# Designing a nanobody against a DUF4251 domain-containing protein

Our target is a DUF4251 domain-containing protein from Bacteroidota: MKKQTLFLLFLLLTMPGLLRAQSRMTFNNLPLTGTVEEMAGKLMAQGFTHLKTDKNMIYLKGRHLGRDCEVVLLATPLTQTIWKVHVALPKDLTWLSLKTNFSLLQKQLESQYGFAETYQTFQPPCSDGDGKELQALTGGKCTWMAVWKMAQGTLLMEIQARGLISLSYEDGANLTLKHEEEKLLLRNRP

Here is the starting nanobody, with residues numbered sequentially along the chain: QVQLQESGGGLVQAGGSLTLSCAVSGLNANNYVMGWFRQAPGKEREFVAAIRVVADLTYYTDSVKGRFTISRDNAKNTVFLQMNSLKPEDTAVYYCAARPYSPFSFYDFGSEYAYWGQGTQVTVSS

Structure prediction before any mutation:
């Protein structure tokens, strides 16, 4: 075991091409690679249904982490390369249900991705336990999120003002491509 | 009314450091993405850095990665750009900008930003 571990570490250090290869964000075990149309096709093969296409976004309905969801696949502006999947879970009617579901999902995601950085605050005079938490959330006075900053990109889970939990899966390599395409767009403007 | 006011620009020697500040009023910064853009003479305004304030999520253009750091203070609604290892090609007017957060946005598109400061000049001499 120790010799195999040391050999794997040495092999990684002596293979520069391997160290340059970026790990990729995945959604439903599919890497965020290729075009948004290609990604939509793969998700439809998993049982997702198409809702609409809107320029740089494809909207689908399906299942993620054992839950019904709507997803948006986001494209880079020139090559239409997938860089982000945004997931909207069903609305919840109570703050207690939102908190409980958020906690359960965070534990599940932490078993897969490691510990998140957590941001859970209300702006005074609003507070957790005051019975007005949904009003505070709608008013932009609540932050409730978990963030995973990883080699492959960023995973963000957040309670949205509209009363649902969302997830965002960003691929680090294709975020870089998005920035490169933005520079090209700026160059071509009058 | 929303107001963004940059400060901290000036003349600095190549290899030096400078810290820009953006005082923000009239908005709840936790609901916004704050950005720094720059415009050199005769060039298009270009993206430098952005921060989603509530979660300290940061984004940088490639030419400044490792040299510049975008940050915020905890209490004063102020955004900073720490610029280290400055080069003459960093010479520009630097603008602070703000946009509402959206999960669908491109942080590096200047057209997505609703509020802009007046700019502060940074000049890096060789």
């Amino acid at each position: 075991m120790k010799k195999q571990t040391l050999f794997l570490l040495f092999l990684l250090l002596t293979m520069p091409g391997l160290l340059r290869a970026q790990s990729r964000m995945t959604f439903n075990n599919l890497p965020l690679t290729g075009t948004v149309e290609e990604m939509a096709g793969k998700l439809m093969a998993q049982g997702f249904t198409h809702l609409k296409t809107d320029k740089n976004m494809i909207y689908l309905k399906g299942r993620h982490l054992g839950r019904d969801c709507e997803v948006v696949l986001l494209a880079t502006p020139l090559t239409q390369t997938i860089w982000k999947v945004h997931v909207a879970l069903p609305k919840d009617l109570t703050w207690l249900s939102l908190k409980t579901n958020f906690s359960l999902l965070q534990k599940q995601l932490e078993s897969q991705y490691g510990f998140a950085e957590t941001y859970q605050t209300f702006q005074p005079p609003c507070s957790d336990g005051d019975g007005k938490e949904l009003q505070a959330l709608t008013g932009g006075k609540c932050t409730w999120m978990a963030v995973w900053k990883m080699a492959q990109g960023t995973l963000l889970m957040e309670i949205q003002a509209r009363g649902l939990i969302s997830l965002s899966y960003e691929d680090g390599a294709n975020l870089t491509l998005k920035h490169e395409e933005e520079k090209l767009l700026l160059r071509n403007r009058p | 009314q929303v107001q963004l006011q940059e400060s901290g620009g000036g003349l600095v020697q190549a290899g030096g450091s400078l810290t820009l500040s953006c005082a923000v009023s009239g908005l709840n910064a936790n609901n916004y993405v704050m950005g720094w853009f720059r415009q050199a003479p005769g060039k298009e305004r270009e993206f430098v850095a952005a921060i989603r304030v509530v979660a300290d999520l940061t984004y940088y253009t490639d030419s400044v990665k490792g040299r510049f750091t975008i940050s915020r203070d905890n209490a004063k609604n102020t955004v900073f750009l720490q610029m280290n290892s400055l080069k003459p090609e960093d010479t520009a007017v630097y603008y602070c900008a703000a946009r509402p957060y959206s999960p669908f946005s491109f942080y590096d598109f200047g057209s997505e930003y609703a509020y802009w400061g007046q700019g502060t000049q940074v000049t890096v001499s060789s």

Every structure and every effect on binding that we discuss comes from computation, not measurement.

## 1. Tyr101→Thr

We begin in the nanobody's CDR3, where Tyr101 only grazes the target's Leu156 and Glu158. With threonine here, the predicted grip is about as tight as before, so we keep the starting design as our parent.

Thr101 finds no lasting partner, and a few other CDR3 contacts drop away. The ring probably contributes little.

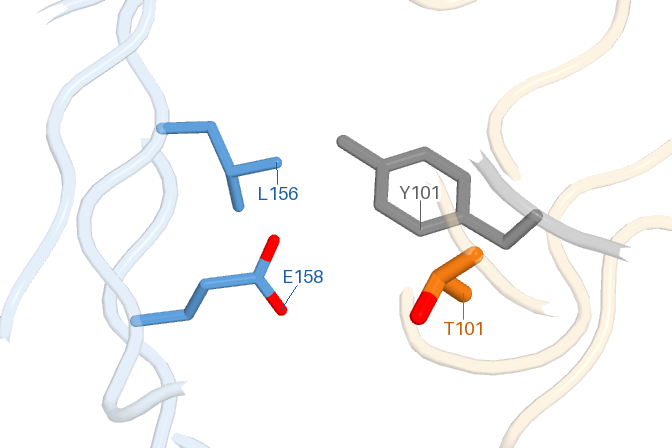
Tyr101→Thr beside the target's Leu156 and Glu158, with the old side chain gray, the new one orange and target residues blue. Here and below, any dashes link polar atoms that lie close in one sampled model; some don't hold up in repeat predictions, and the text doesn't count them.

## 2. Asn28→His

Next is CDR1, where Asn28 hydrogen-bonds to the target's Gln123 and the backbone of Gly140, both in loops. The histidine variant is probably a weaker binder than the parent, and we leave it behind.

Its pose is too uncertain for us to read contacts. Perhaps the larger ring cannot reproduce the amide's hydrogen-bond geometry.

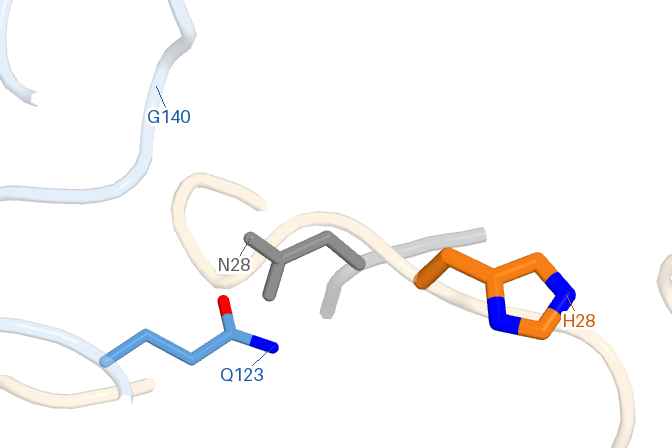
Asn28→His with the target's Gln123 and Gly140.

## 3. Phe104→Leu

Back in CDR3, Phe104 rests against Met57, Val72, Leu74 and His86, a largely hydrophobic patch on the target's strands. The leucine variant is predicted to bind better, and it becomes the parent.

Leu104 keeps only Val72 and His86, so added contact is not the explanation. A smaller, more flexible hydrophobic side chain may simply settle here more easily.

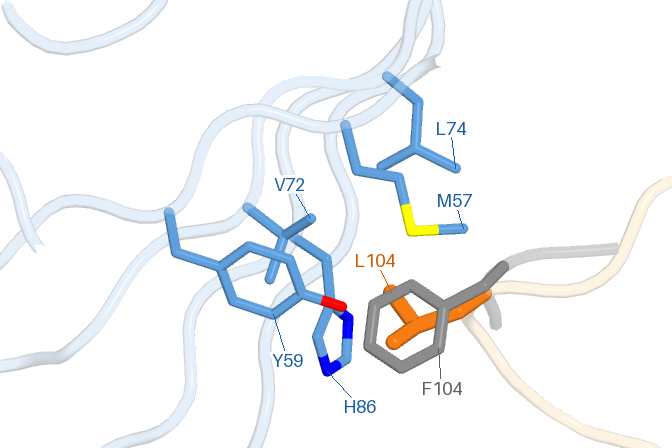
Phe104→Leu with the target's Met57, Val72, Leu74 and His86.

## 4. Phe109→Trp

Now we enlarge CDR3's Phe109, which lies against Glu182 on a target helix, to tryptophan. What follows for predicted binding is no net effect, and the parent stays.

Trp109 keeps that contact and adds a hydrogen bond to Glu182. Elsewhere, the binder's Tyr101 gains a hydrogen bond to the target's Glu158, while its Asp108 stops packing against Glu182. Notice that extra hydrogen bonds need not bring a gain.

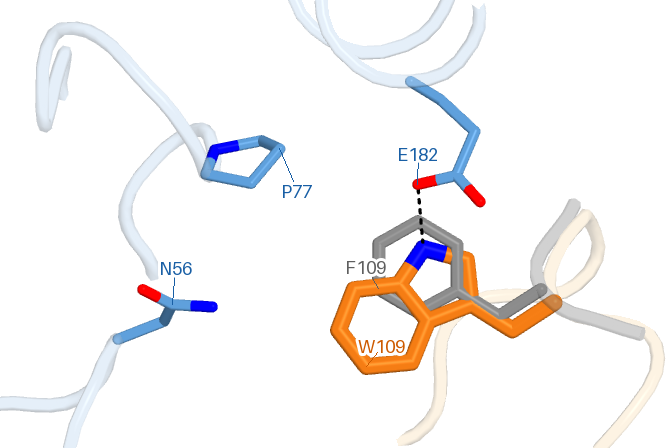
Phe109→Trp with the target's Asn56, Pro77 and Glu182.

## 5. Phe106→Leu

Phe106, also in CDR3, leans on the target's Trp83 and Lys178. There is reason to expect that leucine makes binding much stronger, so this variant, carrying Leu104 and Leu106, is our new parent.

Leu106 takes up different partners, the target's Asn56, Met57 and Leu74, and its backbone hydrogen-bonds to Lys178. Next door, the binder's Tyr107 now meets Pro77 and Glu182, and Asp108 trades its packing against Glu182 for a backbone hydrogen bond. Leucine seems to reach a hydrophobic spot that the ring misses, reseating this stretch of the loop.

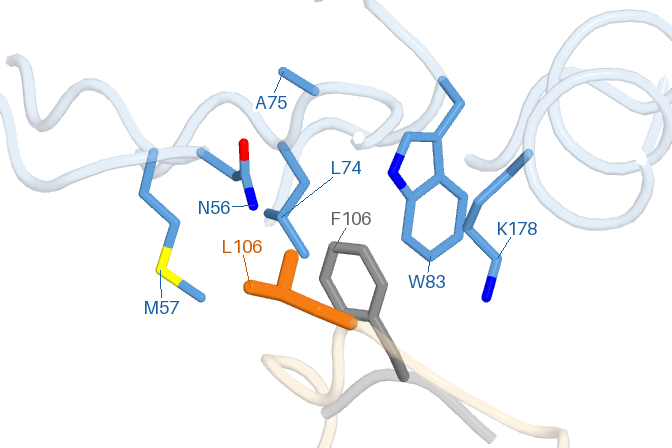
Phe106→Leu with the target's Asn56, Met57, Leu74, Trp83 and Lys178.

## 6. Asp108→Ser

CDR3's Asp108 works along the target helix: it forms a salt bridge with Lys178, hydrogen-bonds to and touches His179, and has a backbone hydrogen bond to Glu182, despite their like charges. The predicted outcome of serine here is a loss, so aspartate stays.

Ser108 hydrogen-bonds to Lys178 and Glu182, but the salt bridge is gone, and the binder's Leu106 leaves Asn56, Met57 and Leu74. The carboxylate probably helps hold the loop in place.

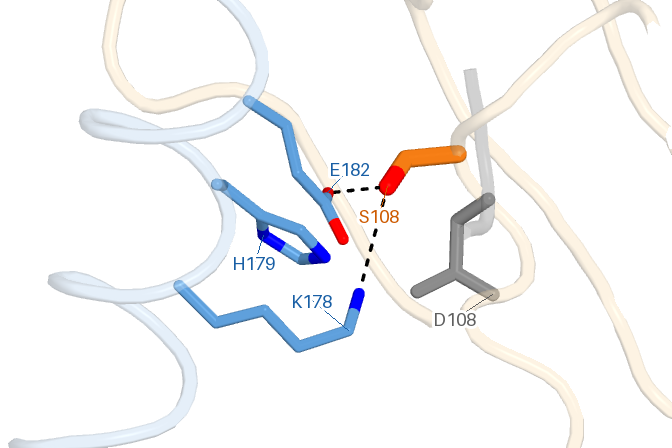
Asp108→Ser with the target's Lys178, His179 and Glu182.

## 7. Tyr107→Glu

One step back along CDR3, Tyr107 lies against the target's Pro77 and Glu182. With glutamate, the modelled grip is looser, and we keep the parent.

Glu107 merely brushes Lys178 and Glu182. The ring's packing is lost, but there is another suspect: a new negative charge near the target's Glu182 and the binder's own Asp108.

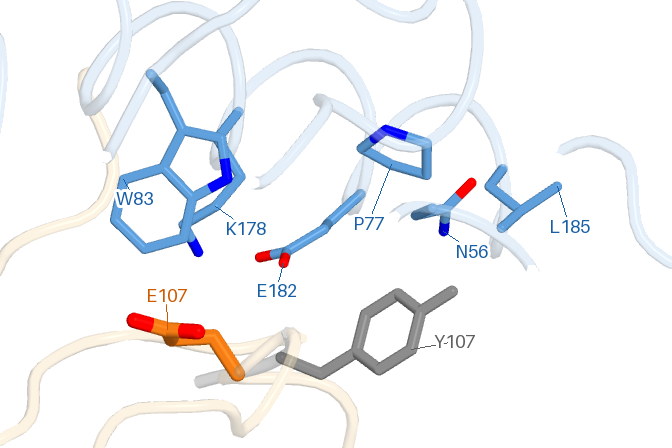
Tyr107→Glu with the target's Pro77, Lys178 and Glu182.

## 8. Asp56→Ser

Let's move to CDR2, where the binder's Asp56 makes a backbone hydrogen bond to Lys149 on a target strand. The serine variant is probably about as good a binder as the parent, which we retain.

Ser56 hardly reaches Lys149. Elsewhere, the binder's Asn28 settles against Gln123 and its Leu106 loses Leu74. Neither the charge nor that hydrogen bond appears essential.

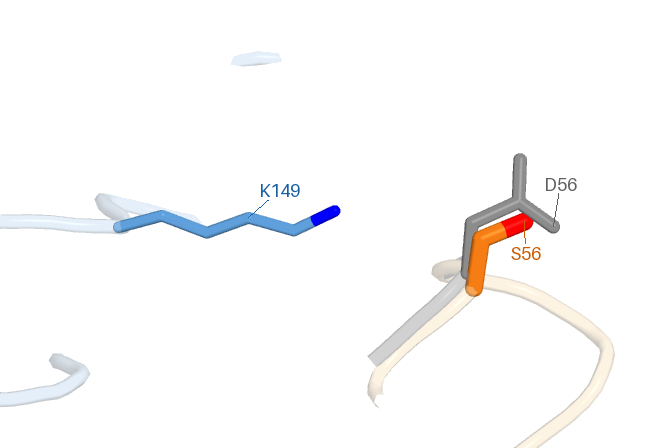
The binder's Asp56→Ser with the target's Lys149.

## 9. Tyr101→Asn

We return to CDR3's Tyr101, still only skimming the target's Leu156 and Glu158. The asparagine variant is predicted to bind about as well as the parent, and it is not carried forward.

Like threonine, asparagine makes no persistent contact. Both small polar replacements are tolerated, which suggests that this position bears little of the load.

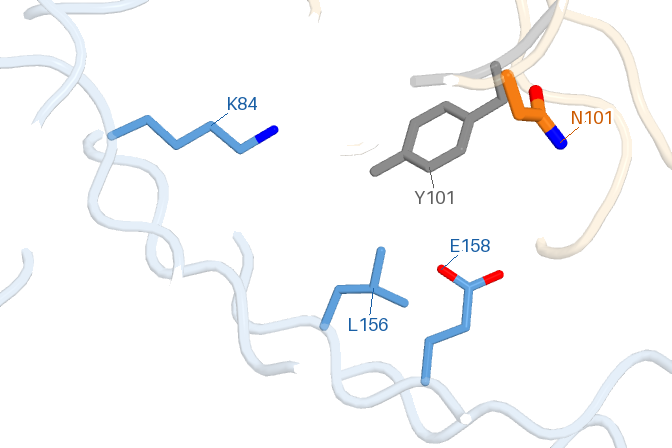
Tyr101→Asn with the target's Lys84, Leu156 and Glu158.

## 10. Arg52→Tyr

In CDR2, Arg52 lies along the target's Met145 and forms a salt bridge with Glu158, both on strands. We change it to tyrosine. What follows is a large predicted impairment, so arginine stays.

Tyr52 still touches Met145, but the salt bridge disappears and the nanobody shifts. Its Asn28 loses the hydrogen bond to Gln123, and its Leu106 loses Asn56 and Met57. A rigid, bulky ring may be hard to accommodate where a flexible chain fits.

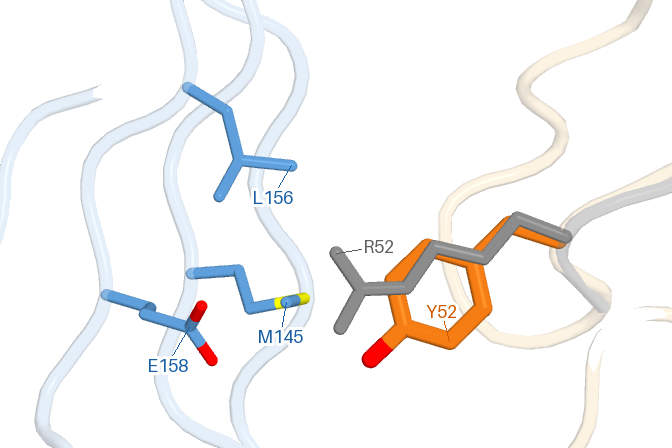
Arg52→Tyr with the target's Met145, Leu156 and Glu158.

## 11. Tyr107→Gly

Now we remove the side chain of CDR3's Tyr107, the ring that meets the target's Pro77 and Glu182. We can expect glycine to leave binding about the same, and the parent stands.

Gly107 has only glancing contact with Lys178 and Glu182, and the binder's Leu106 loses its backbone hydrogen bond to Lys178. So the ring looks dispensable, and glutamate's penalty more likely comes from its charge.

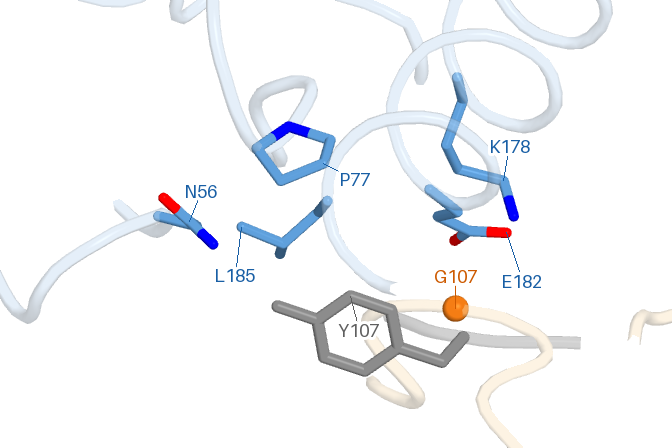
Tyr107→Gly with the target's Pro77, Lys178 and Glu182.

## 12. Asp108→Tyr

Here tyrosine replaces Asp108, the CDR3 residue that engages the target's Lys178, His179 and Glu182. The computed outcome is a large loss, and we keep aspartate.

Tyr108 just rests against Glu182, without the salt bridge or hydrogen bonds. As with serine, the binder's Leu106 comes away from Asn56, Met57 and Leu74. Serine at least keeps polar links to the helix, which may be why it costs less.

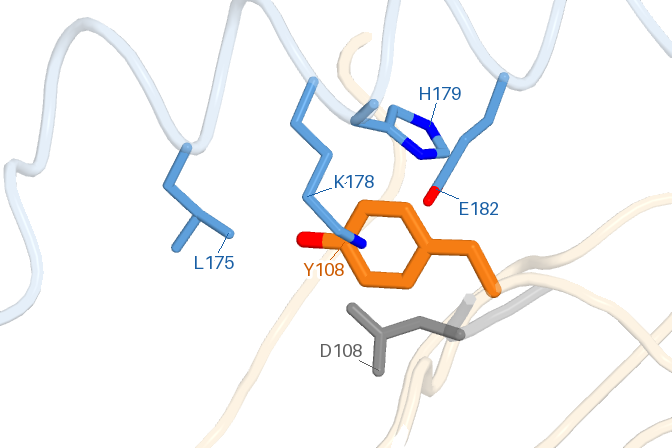
Asp108→Tyr with the target's Lys178, His179 and Glu182.

## 13. Ser105→Arg

Between our CDR3 leucines sits Ser105, in marginal contact with the target's Leu74 and Trp83. With arginine, the predicted grip is essentially unchanged, and so is our parent.

Arg105 is just as loosely associated with those residues. Since so large a side chain makes no difference, it probably points toward solvent.

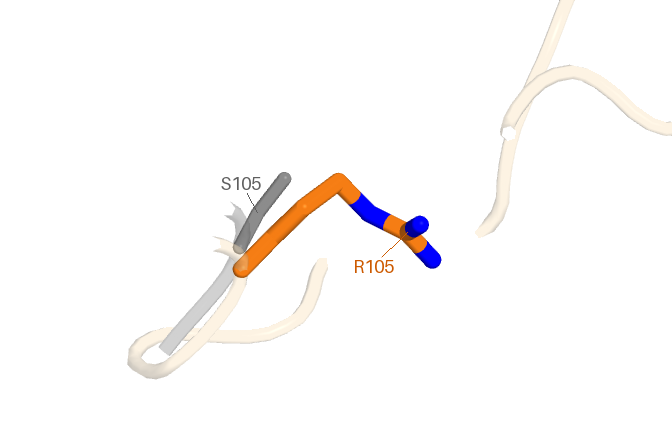
Ser105→Arg, with no target residue near enough to be drawn.

## 14. Arg52→Val

This time valine replaces CDR2's Arg52, the partner of the target's Met145 and Glu158. The variant is probably about as good a binder as the parent, so we stay with arginine.

Val52 has no stable contact, and the pose moves again. The binder's Leu57 gains Val147, and its Tyr101 gains Met145 and Glu158, while its Asn28, Leu104 and Leu106 each give up some contact. The new packing may compensate. Either way, losing the salt bridge cannot by itself explain tyrosine's penalty, and bulk or shape is the likelier cause.

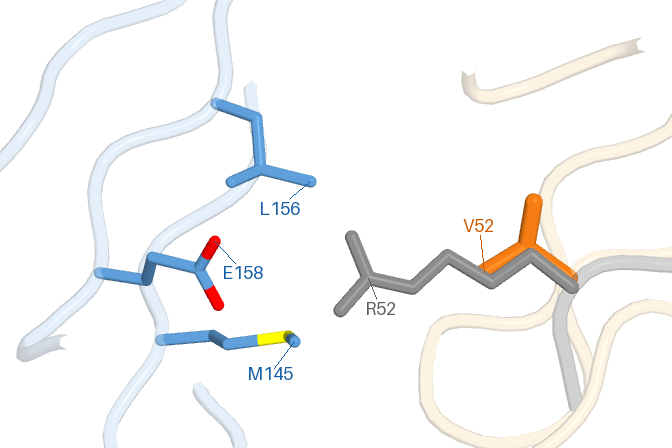
Arg52→Val with the target's Met145, Leu156 and Glu158.

## 15. Leu106→Gln

CDR3's Leu106 nestles against the target's Asn56, Met57 and Leu74, with its backbone bonded to Lys178. The glutamine variant is predicted to be a far worse binder, and leucine stays.

Gln106 hydrogen-bonds to Lys178 but abandons the patch. The binder's Tyr107 slips from Pro77 and Glu182 to Leu175, and its Asp108 loses the backbone bond to Glu182. Glutamine is close to leucine in size, so polarity is the likely problem. Recall phenylalanine, and this site seems to select for both hydrophobicity and shape.

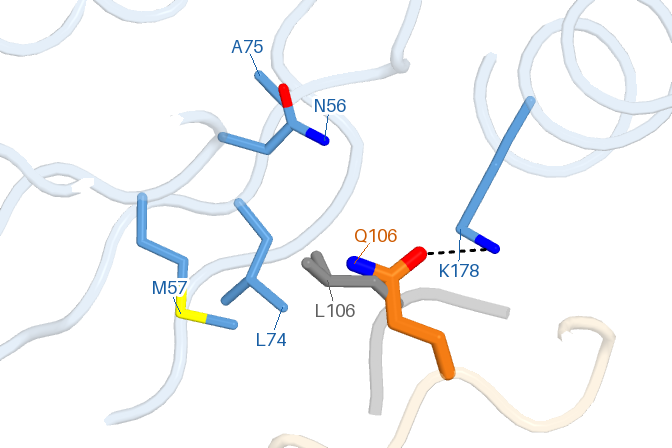
Leu106→Gln with the target's Asn56, Met57, Leu74 and Lys178.

## 16. Val54→Gly

In CDR2, Val54 sits against Thr143 and Met145 on a target strand. We trim it to glycine. What follows for predicted binding is impairment, so we keep valine.

Gly54 only skirts the target's Tyr119 and Thr143. The mutation removes a small hydrophobic contact and may also loosen the loop, and either could account for the loss.

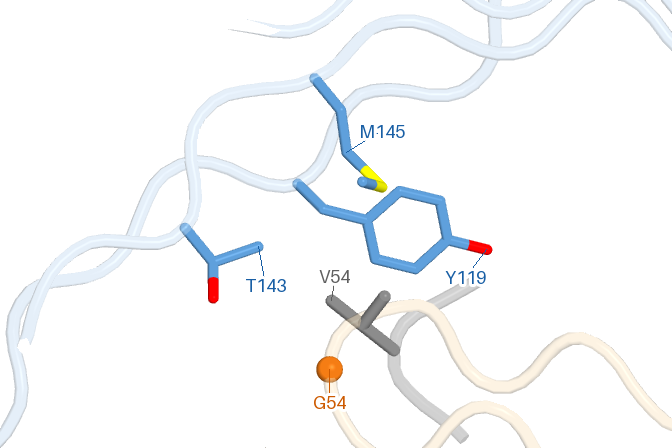
Val54→Gly with the target's Tyr119, Thr143 and Met145.

## 17. Asn31→Val

In CDR1, Asn31 makes only faint contact with the target's Gly140. There is reason to expect that valine weakens binding, and the parent stays.

Locally, things look good: Val31 presses against Gly140, and the binder's Asn30 hydrogen-bonds to that glycine's backbone. Yet over in CDR3, Leu106 exchanges Asn56, Met57 and Leu74 for packing against Lys178. A closer fit at one edge may unseat a more valuable contact elsewhere.

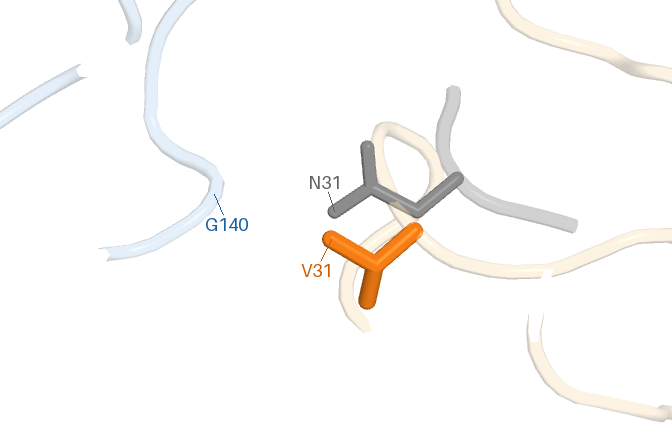
Asn31→Val with the target's Gly140.

## What this target wants from a binder

Our best design carries Phe104→Leu and Phe106→Leu. It is predicted to bind far better than the starting nanobody, and its modelled interface is a confident one.

Here is its sequence: QVQLQESGGGLVQAGGSLTLSCAVSGLNANNYVMGWFRQAPGKEREFVAAIRVVADLTYYTDSVKGRFTISRDNAKNTVFLQMNSLKPEDTAVYYCAARPYSPLSLYDFGSEYAYWGQGTQVTVSS

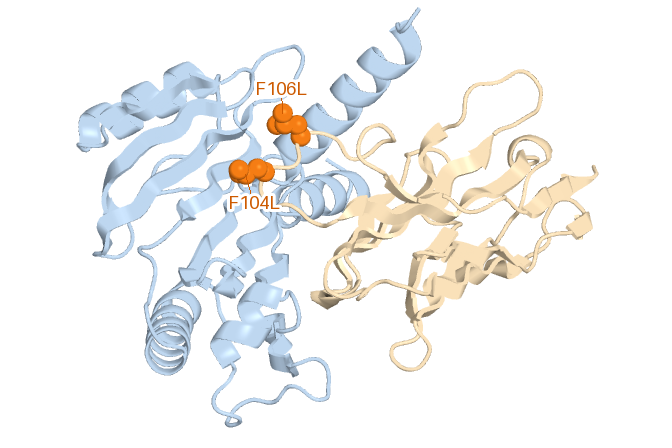
The final complex, with the target pale blue, the binder pale orange and the side chains that differ from the start as orange spheres.

The predictions favor an interface built around CDR3. At binder positions 104 and 106 they prefer leucine to phenylalanine, the former against the target's Val72 and His86, the latter against its Asn56, Met57 and Leu74. At 108 they favor aspartate, paired with Lys178 and His179 on the target helix. The binder's Phe109 also lies along that helix, and tryptophan adds nothing there.

Outside CDR3, they favor a small hydrophobic side chain at 54, against the target's Thr143 and Met145, and asparagine at 28 and 31, near its Gly140 loop. Position 52 accepts arginine or, with a shifted pose, valine. Binder positions 56, 101 and 105 tolerate the changes tried, and 107 can do without its ring.

What should we avoid? The predictions count most heavily against a polar side chain like glutamine at 106 and against tyrosine at 52 or 108. They also disfavor serine at 108, a negative charge at 107, glycine at 54, histidine at 28 and valine at 31. And wherever you mutate, check the binder's Leu106, because many of the variants predicted to bind less well pull it off its patch.